The target is a DUF2271 domain-containing protein. Its site of interest is a largely helical patch, bordered by loops and strands, where tryptophans lie among charged side chains.

Target sequence: MRVTLTIALSGLLATSPAYATTLDINVEVPKLNVAEYHRPYVAVWLEGADQKVAASLAVWYQQTGNSEGHGTKWLPDLRQWWRKSGRELKVPVDGVTGPTKPAGTHALSFTDKQPALKSLAPGNYTLVVEAVREVGGRELLKVPFTWPATAPQSGKAQGSTELGLVTLSAKP

The starting design is a 71-residue minibinder with two helices: SERERRIEALYAIIQMLYEMIMAIDEESEEIARKGEPGDPEVERKLAEKAKAKEELWAINYKVRRELKKAQ

Modelled complex:
């Protein structure tokens, strides 16, 4: 009797086209008390088991030109991101690139039906978040997860300098 | 103008420095991939690469300060 009920609930979740596997990410940009504060450049991406980029999720950079030059000139400061994928990316990219963010927690939400994730093969992945600040530090955080989610998952990584708390939640 | 040419030259130097830093990162990754963890010779080679990279970053920051002055 109880086993039958459990199977029916699992089956309903697996077969409905209205259900989508989700990936929810929170990235905290800490408030820093420093003499010269600049908002960080931040890149958020997924790596497969081979440590290659499987999906690019967000790149926050100064998108406007000014007397110091165009913000794209400083994208190579995101060292891991630049080497692994960024130098081949033609910015701006809709759905991925955006402006720098103020201090606070910033949400990124995706489903398996969206371009970022729709071609992502089943497997073990790592969320990578890299932040860098002009005349400041650089920090990189990693959160492992499995995609697609067959049961609710969560993970976190706590930054110490240029990033705060990074959380990940994956749900069927 | 002369100011515009100087600004463009400073950007070109910054781009060159990024390329040199990237080359060091690639060499370091190769050394780490082929070497055994904890091998003192591997650690020495990686430390030499890290020092060279730190020197290039210092130059990069100095060039950025010159770029701000060129305003």
């Amino acid at each position: 009797m109880r086993v039958t009920l459990t199977i029916a609930l699992s089956g309903l979740l697996a077969t409905s086209p209205a259900y989508a596997t989700t990936l929810d990410i929170n990235v905290e940009v800490p408030k820093l008390n420093v003499a010269e504060y600049h908002r960080p450049y931040v890149a958020v991406w997924l790596e497969g088991a081979d440590q290659k980029v499987a999906a690019s999720l967000a790149v926050w950079y100064q998108q406007t030109g000014n007397s110091e030059g165009h913000g794209t000139k400083w994208l190579p400061d995101l060292r891991q991101w630049w080497r692994k994928s960024g130098r081949e990316l033609k910015v701006p990219v809709d759905g991925v690139t955006g402006p720098t963010k103020p201090a606070g927690t910033h949400a990124l939400s995706f489903t398996d039906k969206q371009p970022a994730l729709k071609s992502l093969a089943p497997g073990n992945y790592t969320l990578v978040v890299e932040a860098v600040r002009e005349v400041g530090g650089r920090e990189l955080l990693k959160v492992p997860f499995t995609w697609p989610a067959t049961a609710p998952q969560s993970g976190k990584a706590q930054g110490s300098t240029e990033l705060g708390l990074v959380t990940l939640s994956a749900k069927p | 103008s002369e100011r515009e040419r100087r600004i463009e030259a400073l950007y070109a130097i910054i781009q060159m420095l990024y390329e040199m830093i990237m080359a060091i990162d690639e060499e370091s990754e190769e050394i780490a991939r082929k070497g055994e963890p904890g091998d003192p010779e591997v650690e020495r080679k990686l430390a030499e690469k890290a020092k060279a990279k730190e020197e290039l970053w210092a130059i990069n920051y100095k060039v950025r300060r010159e770029l701000k002055k060129a305003q």

The helical part of the target's site includes K73, W74, P76, D77, R79, Q80, W82, R83, K84 and R87. Loops supply E36, E68, E134 and V135, among others, and a strand supplies R138. All structures and outcomes here are computed predictions, not laboratory measurements. Swaps are always in the binder, and each candidate is built on and compared with the baseline, the best design so far.

Candidate 1 is K68N/Q71Y, and its predicted hold on the target is looser. A positive charge near the end of helix 2 becomes a short amide, and the terminal glutamine becomes aromatic. Neither this candidate nor the starting design can be placed reliably on the target, so contacts cannot explain the result.

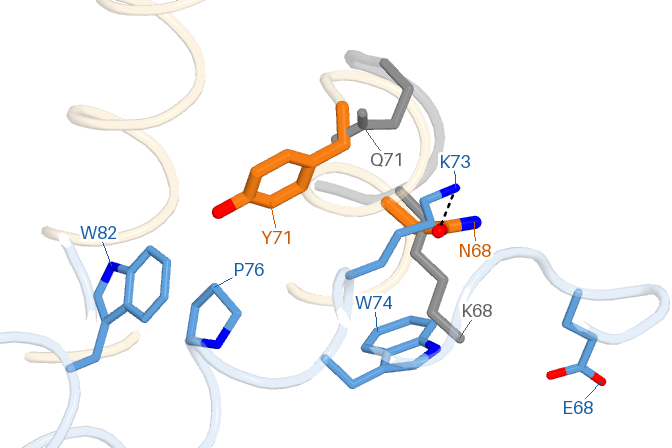
K68N/Q71Y near target E68, K73, W74, P76 and W82, with the old binder laid onto the new pose, old side chains in gray, new ones in orange and target residues in blue. These views use one predicted model apiece and draw its polar contacts as dashes; the description keeps to bonds found in a majority of the models.

Candidate 2, D25W/Q71T, seems to hurt predicted binding. Helix 1 trades a small acid for a bulky indole, while the tail takes a shorter polar residue. The docking stays uncertain, leaving no evidence that the tryptophan finds a partner.

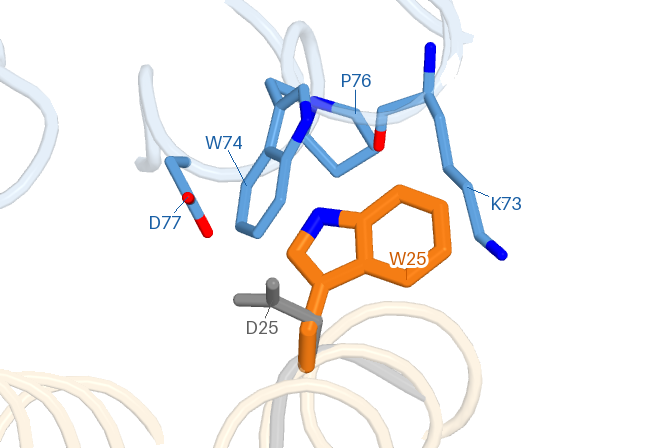
D25W with target K73, W74, P76 and D77, the old binder overlaid on the new pose.

Candidate 3 tries Y11E/D25F, and modelled binding drops. Helix 1 loses a ring at position 11 and gains one at 25, with a negative charge moving the opposite way. Composition hardly changes, which suggests that placement matters, though there are no dependable contacts to confirm it.

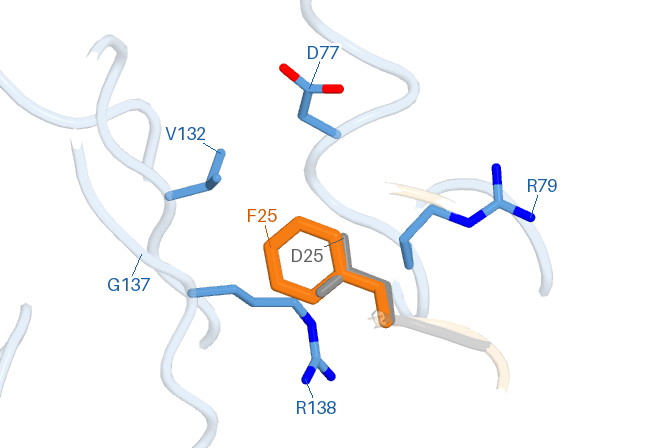
D25F with target D77, R79 and R138, the old binder overlaid on the new pose.

For candidate 4, E29Q/K68L, predicted binding strength is lower than for the baseline. Each helix gives up a charge: an acid becomes an amide in helix 1, and a lysine becomes hydrophobic in helix 2. Neither replacement can form a salt bridge, a possible cost that the unsettled pose leaves unproven.

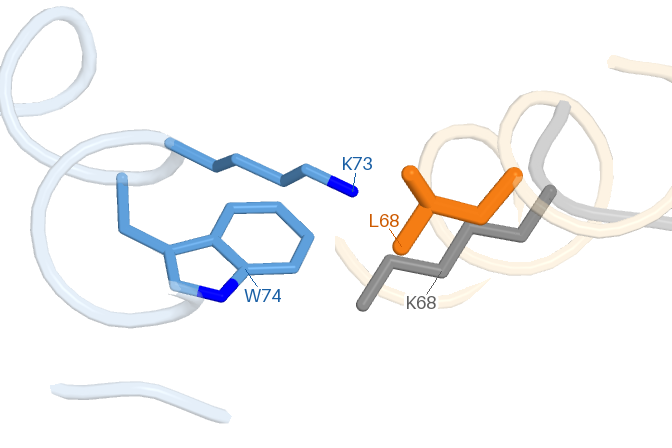
K68L with target K73 and W74, the old binder overlaid on the new pose.

In terms of computed binding, candidate 5, Y18P/M22K, is a step backward. Proline lacks the backbone hydrogen that a helix relies on, and lysine puts a charge in place of a hydrophobic side chain one turn along helix 1. Either could be harmful, but no trustworthy interface shows which.

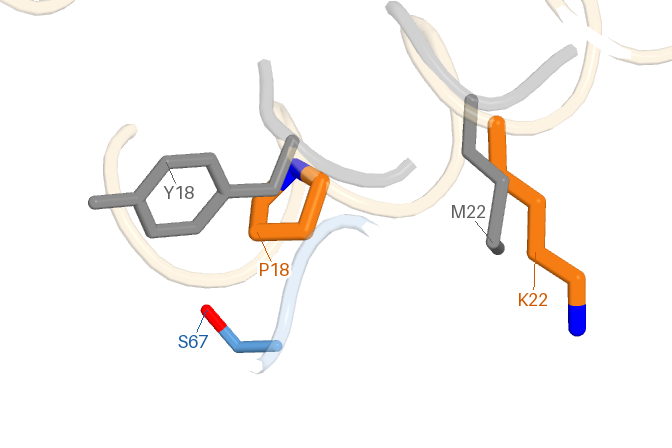
Y18P/M22K with target S67, the old binder overlaid on the new pose.

Candidate 6, M22F/W57N, has an unfavorable predicted effect on binding. Helix 1 stays hydrophobic at position 22, while helix 2 exchanges a large aromatic surface for a small polar group. With the binding mode unresolved, the two contributions cannot be separated.

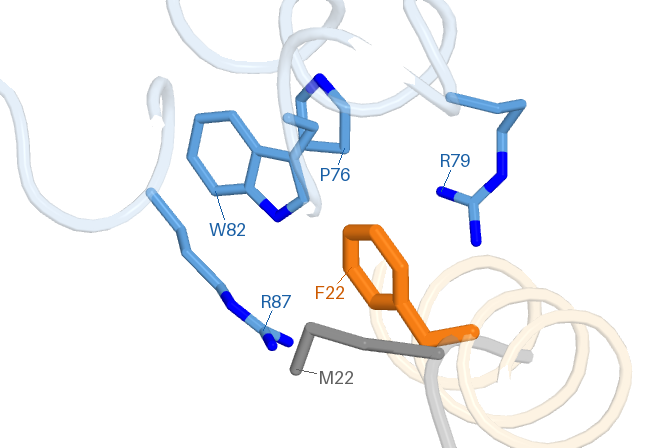
M22F with target P76, R79, W82 and R87.

Candidate 7 makes the swaps I14L/E29F, and the binder's modelled grip loosens. Both lie in helix 1, where leucine shifts a side-chain branch and phenylalanine replaces an acid. The added hydrophobic surface does not yield a well-defined complex.

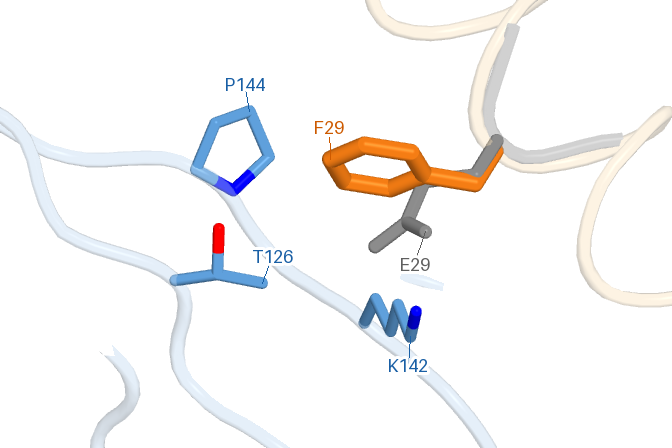
E29F with target T126, K142 and P144, the old binder overlaid on the new pose.

The Y11F/R64M change in candidate 8 is predicted to hurt. It removes a hydroxyl from helix 1 and a charged guanidinium from helix 2, keeping much of the bulk of each residue. Lost hydrogen-bonding capacity is a plausible cause, although the placement is too doubtful to identify partners.

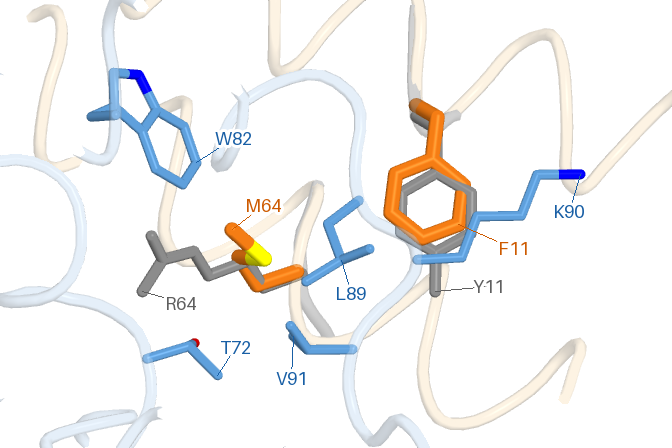
Y11F/R64M with target T72, W82, L89, K90 and V91, the old binder overlaid on the new pose.

With Y18K/E26D, candidate 9, predicted binding falls. In helix 1, a flat ring gives way to a flexible, positively charged chain, and an acid is shortened by one carbon. Less packing surface or less reach could matter, but that is an inference from chemistry alone.

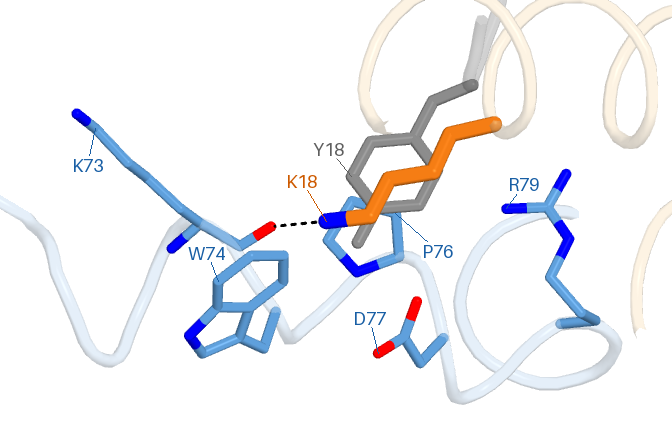
Y18K with target K73, W74, P76, D77 and R79.

Candidate 10, Y18E/E26D, is expected to bind more weakly than the baseline. It differs from the previous candidate only at binder position 18 and likewise lacks a credible pose. Neither charge succeeds there, which may reflect the missing ring, though the shared E26D could also account for both results.

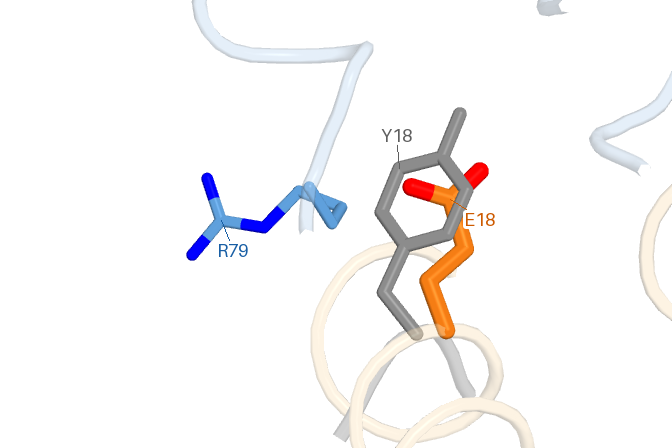
Y18E with target R79, the old binder overlaid on the new pose.

Candidate 11, Y11A/K68R, is a setback for modelled binding. Helix 2 keeps its positive charge, whereas the helix 1 tyrosine is cut down to a methyl group. The truncation is the more drastic swap, but no reliable contacts tie the loss to it.

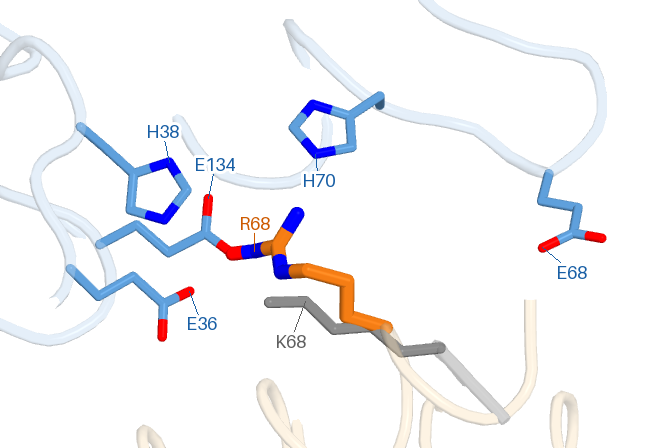
K68R with target E36, H38, E68, H70 and E134.

For candidate 12, I14Y/E26W, the computed effect on binding is unfavorable. Two large aromatics enter helix 1, displacing a compact hydrophobic residue and an acid. Crowding or the lost charge might be responsible, but the binder's orientation remains too uncertain to tell.

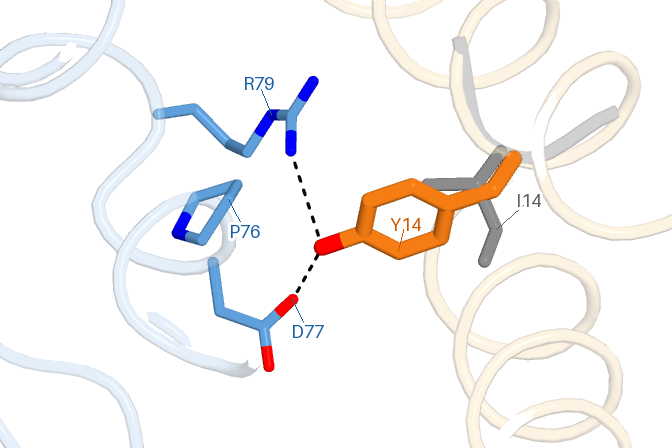
I14Y with target P76, D77 and R79, the old binder overlaid on the new pose.

Candidate 13 carries R64P/L67F, and its predicted hold is weaker. Proline removes a charge and may distort the end of helix 2, just ahead of the enlarged side chain at position 67. There is no settled complex against which to check that idea.

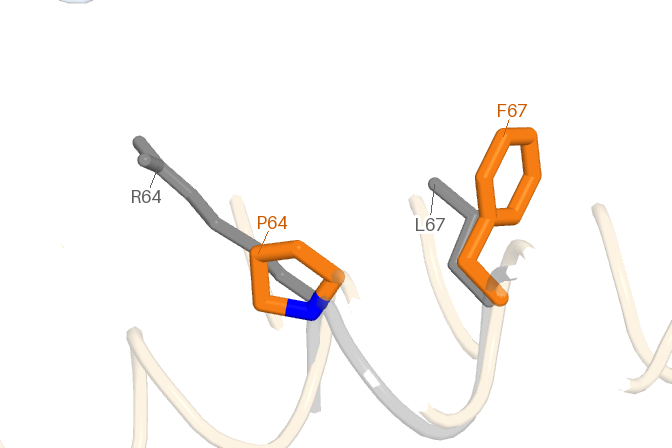
R64P/L67F, the old binder overlaid on the new pose, with no target residue near enough to draw.

Candidate 14, Y11N/I14L, appears to harm computed binding. These neighbors on one face of helix 1 become a small amide and a differently branched hydrophobe, and the pose stays ambiguous. Binder Y11 has now been replaced by glutamate, phenylalanine, alanine and asparagine without success. That hints at a role for tyrosine, although each swap has a companion.

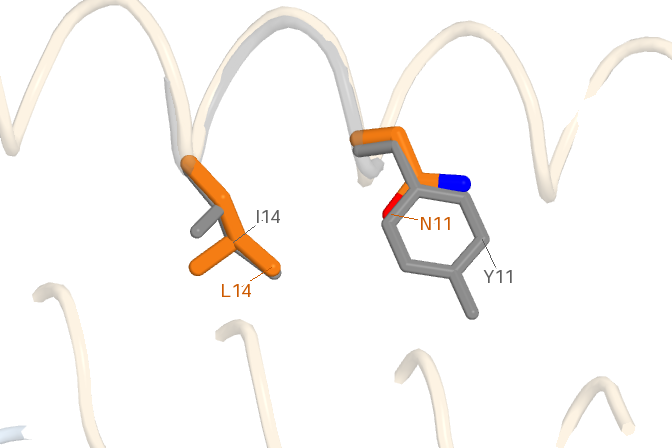
Y11N/I14L, the old binder overlaid on the new pose, with no target residue within drawing range.

Candidate 15 tries E29M/L67V, and modelled binding declines. Helix 1 loses an acid, and helix 2 takes valine, which is smaller than leucine and less suited to helices. Contacts again offer no explanation, and the starting design is still the baseline.

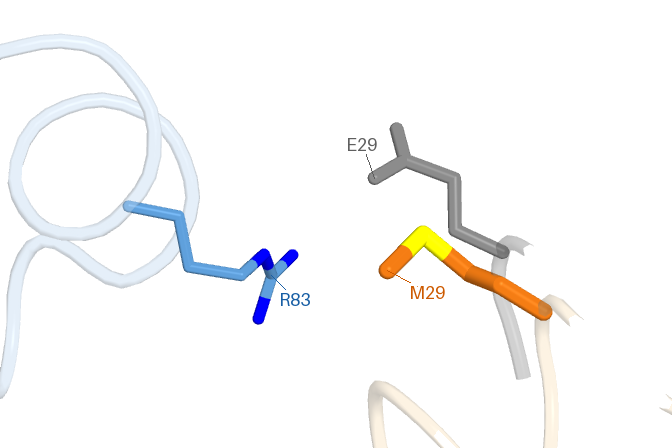
E29M with target R83.

For candidate 16, K53A/A58N, predicted binding strength is far higher than for the baseline. The binder now takes a defined position on the target, yet these two helix 2 residues do little there: A53 only grazes target R79, and N58 has no consistent partner.

Direct contacts therefore do not explain the gain. One reading is that removing the long, positive lysine relieves repulsion or crowding near target R79, letting the rest of the binder settle. Neither swap is tested alone, so the credit belongs to the pair, and both carry forward in the new baseline.

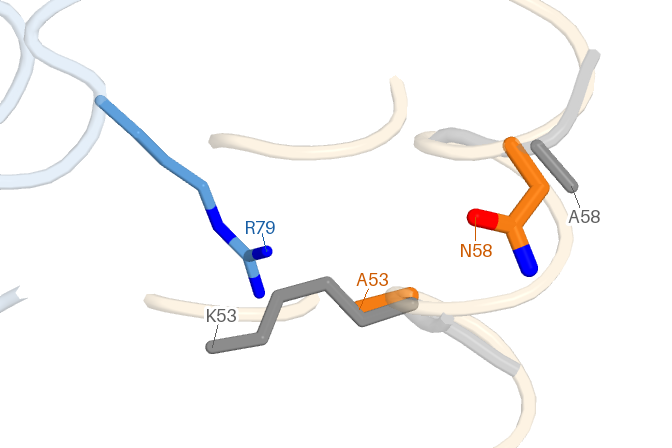
K53A/A58N with target R79, the old binder overlaid on the new pose.

In terms of predicted binding, candidate 17, Y18W/M22F, is an improvement over the baseline. In helix 1, Y18 lies against target P76 and hydrogen-bonds to D77. W18 retains both interactions and extends its packing to target W74 and D77, consistent with an indole offering a broader surface while still donating a hydrogen bond. One turn along, binder M22 rests against target W82, R83 and R87. F22 keeps W82 and R83, lets go of R87 and picks up P76 and R79, a setting where a flat ring can meet proline, tryptophan and arginine surfaces.

Elsewhere, binder Y11 gains a hydrogen bond to the backbone of target K73, binder E26 forms a salt bridge with target R87, and binder R64 settles against target E134. Fuller aromatic packing may seat the whole binder better, though neither swap is isolated. M22F also appears in the unsuccessful candidate 6, with a different companion and baseline, so context seems to matter. Both swaps join the baseline.

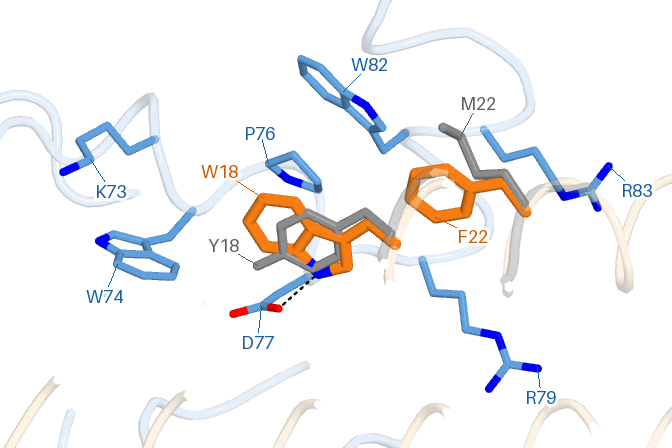
Y18W/M22F with target K73, W74, P76, D77, R79, W82 and R83.

Candidate 18, Y61P/Q71S, is roughly neutral for predicted binding. In helix 2, Y61 leans on target V135, which P61 only brushes. At the tail, Q71 contacts target E68, and S71 keeps that contact while also meeting target S67 and hydrogen-bonding to its backbone. Binder R64 gains contact with target V135, and binder L67 and K68 with target E68. These additions may offset the lost ring and any strain from proline. The swaps are not carried forward.

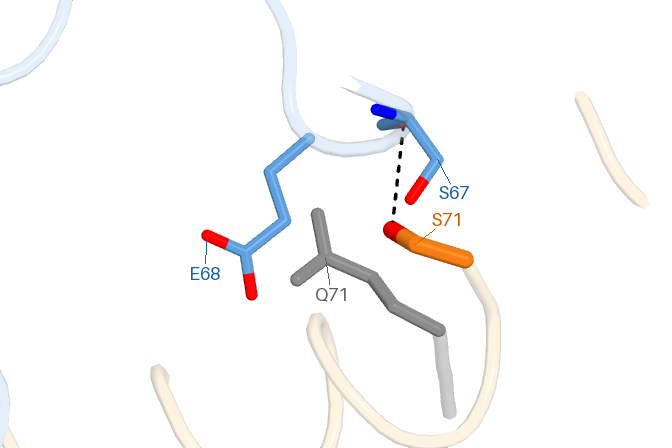
Q71S with target S67 and E68.

The best design overall is candidate 17, which carries Y18W/M22F/K53A/A58N. It has a confidently modelled interface and is predicted to bind far better than the starting design.

Final sequence: SERERRIEALYAIIQMLWEMIFAIDEESEEIARKGEPGDPEVERKLAEKAKAAEELWNINYKVRRELKKAQ

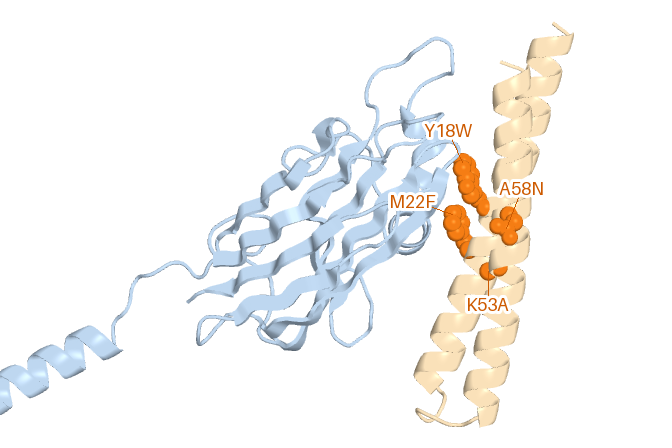
The whole final complex, with the target in pale blue, the binder in pale orange and the Y18W/M22F/K53A/A58N side chains as orange spheres.

The predictions favor a binder with an aromatic and hydrophobic center on helix 1. Binder W18 covers target W74, P76 and D77, combining a broad ring with a hydrogen-bond donor, while binder F22 lies among target P76, R79, W82 and R83. Binder Y11, I14 and L67 gather around target W74. Binder I21 and W57 meet target R79, with W57 also reaching target D77 and R138.

Around that center, the favored design matches charges. Its acids face the target's basic patch, with D25 paired to target R79, E26 to R83 and R87, and E29 to R83 and K84. Its helix 2 bases face target acids, with R64 paired to D77 and E134, R65 to E36, and K68 to E36 and E134. These roles come from the modelled complex and are not tested one at a time. Small, uncharged alanine at binder position 53 is favored together with asparagine at 58, while positions 61 and 71 tolerate at least one joint change.

The predictions argue against restoring the binder's K53/A58 pair. More tentatively, since the evidence comes from paired swaps with uncertain poses, they discourage replacing Y11 or W57, putting a charge or proline at position 18, and stripping the charges from positions 25, 26, 29, 64 and 68.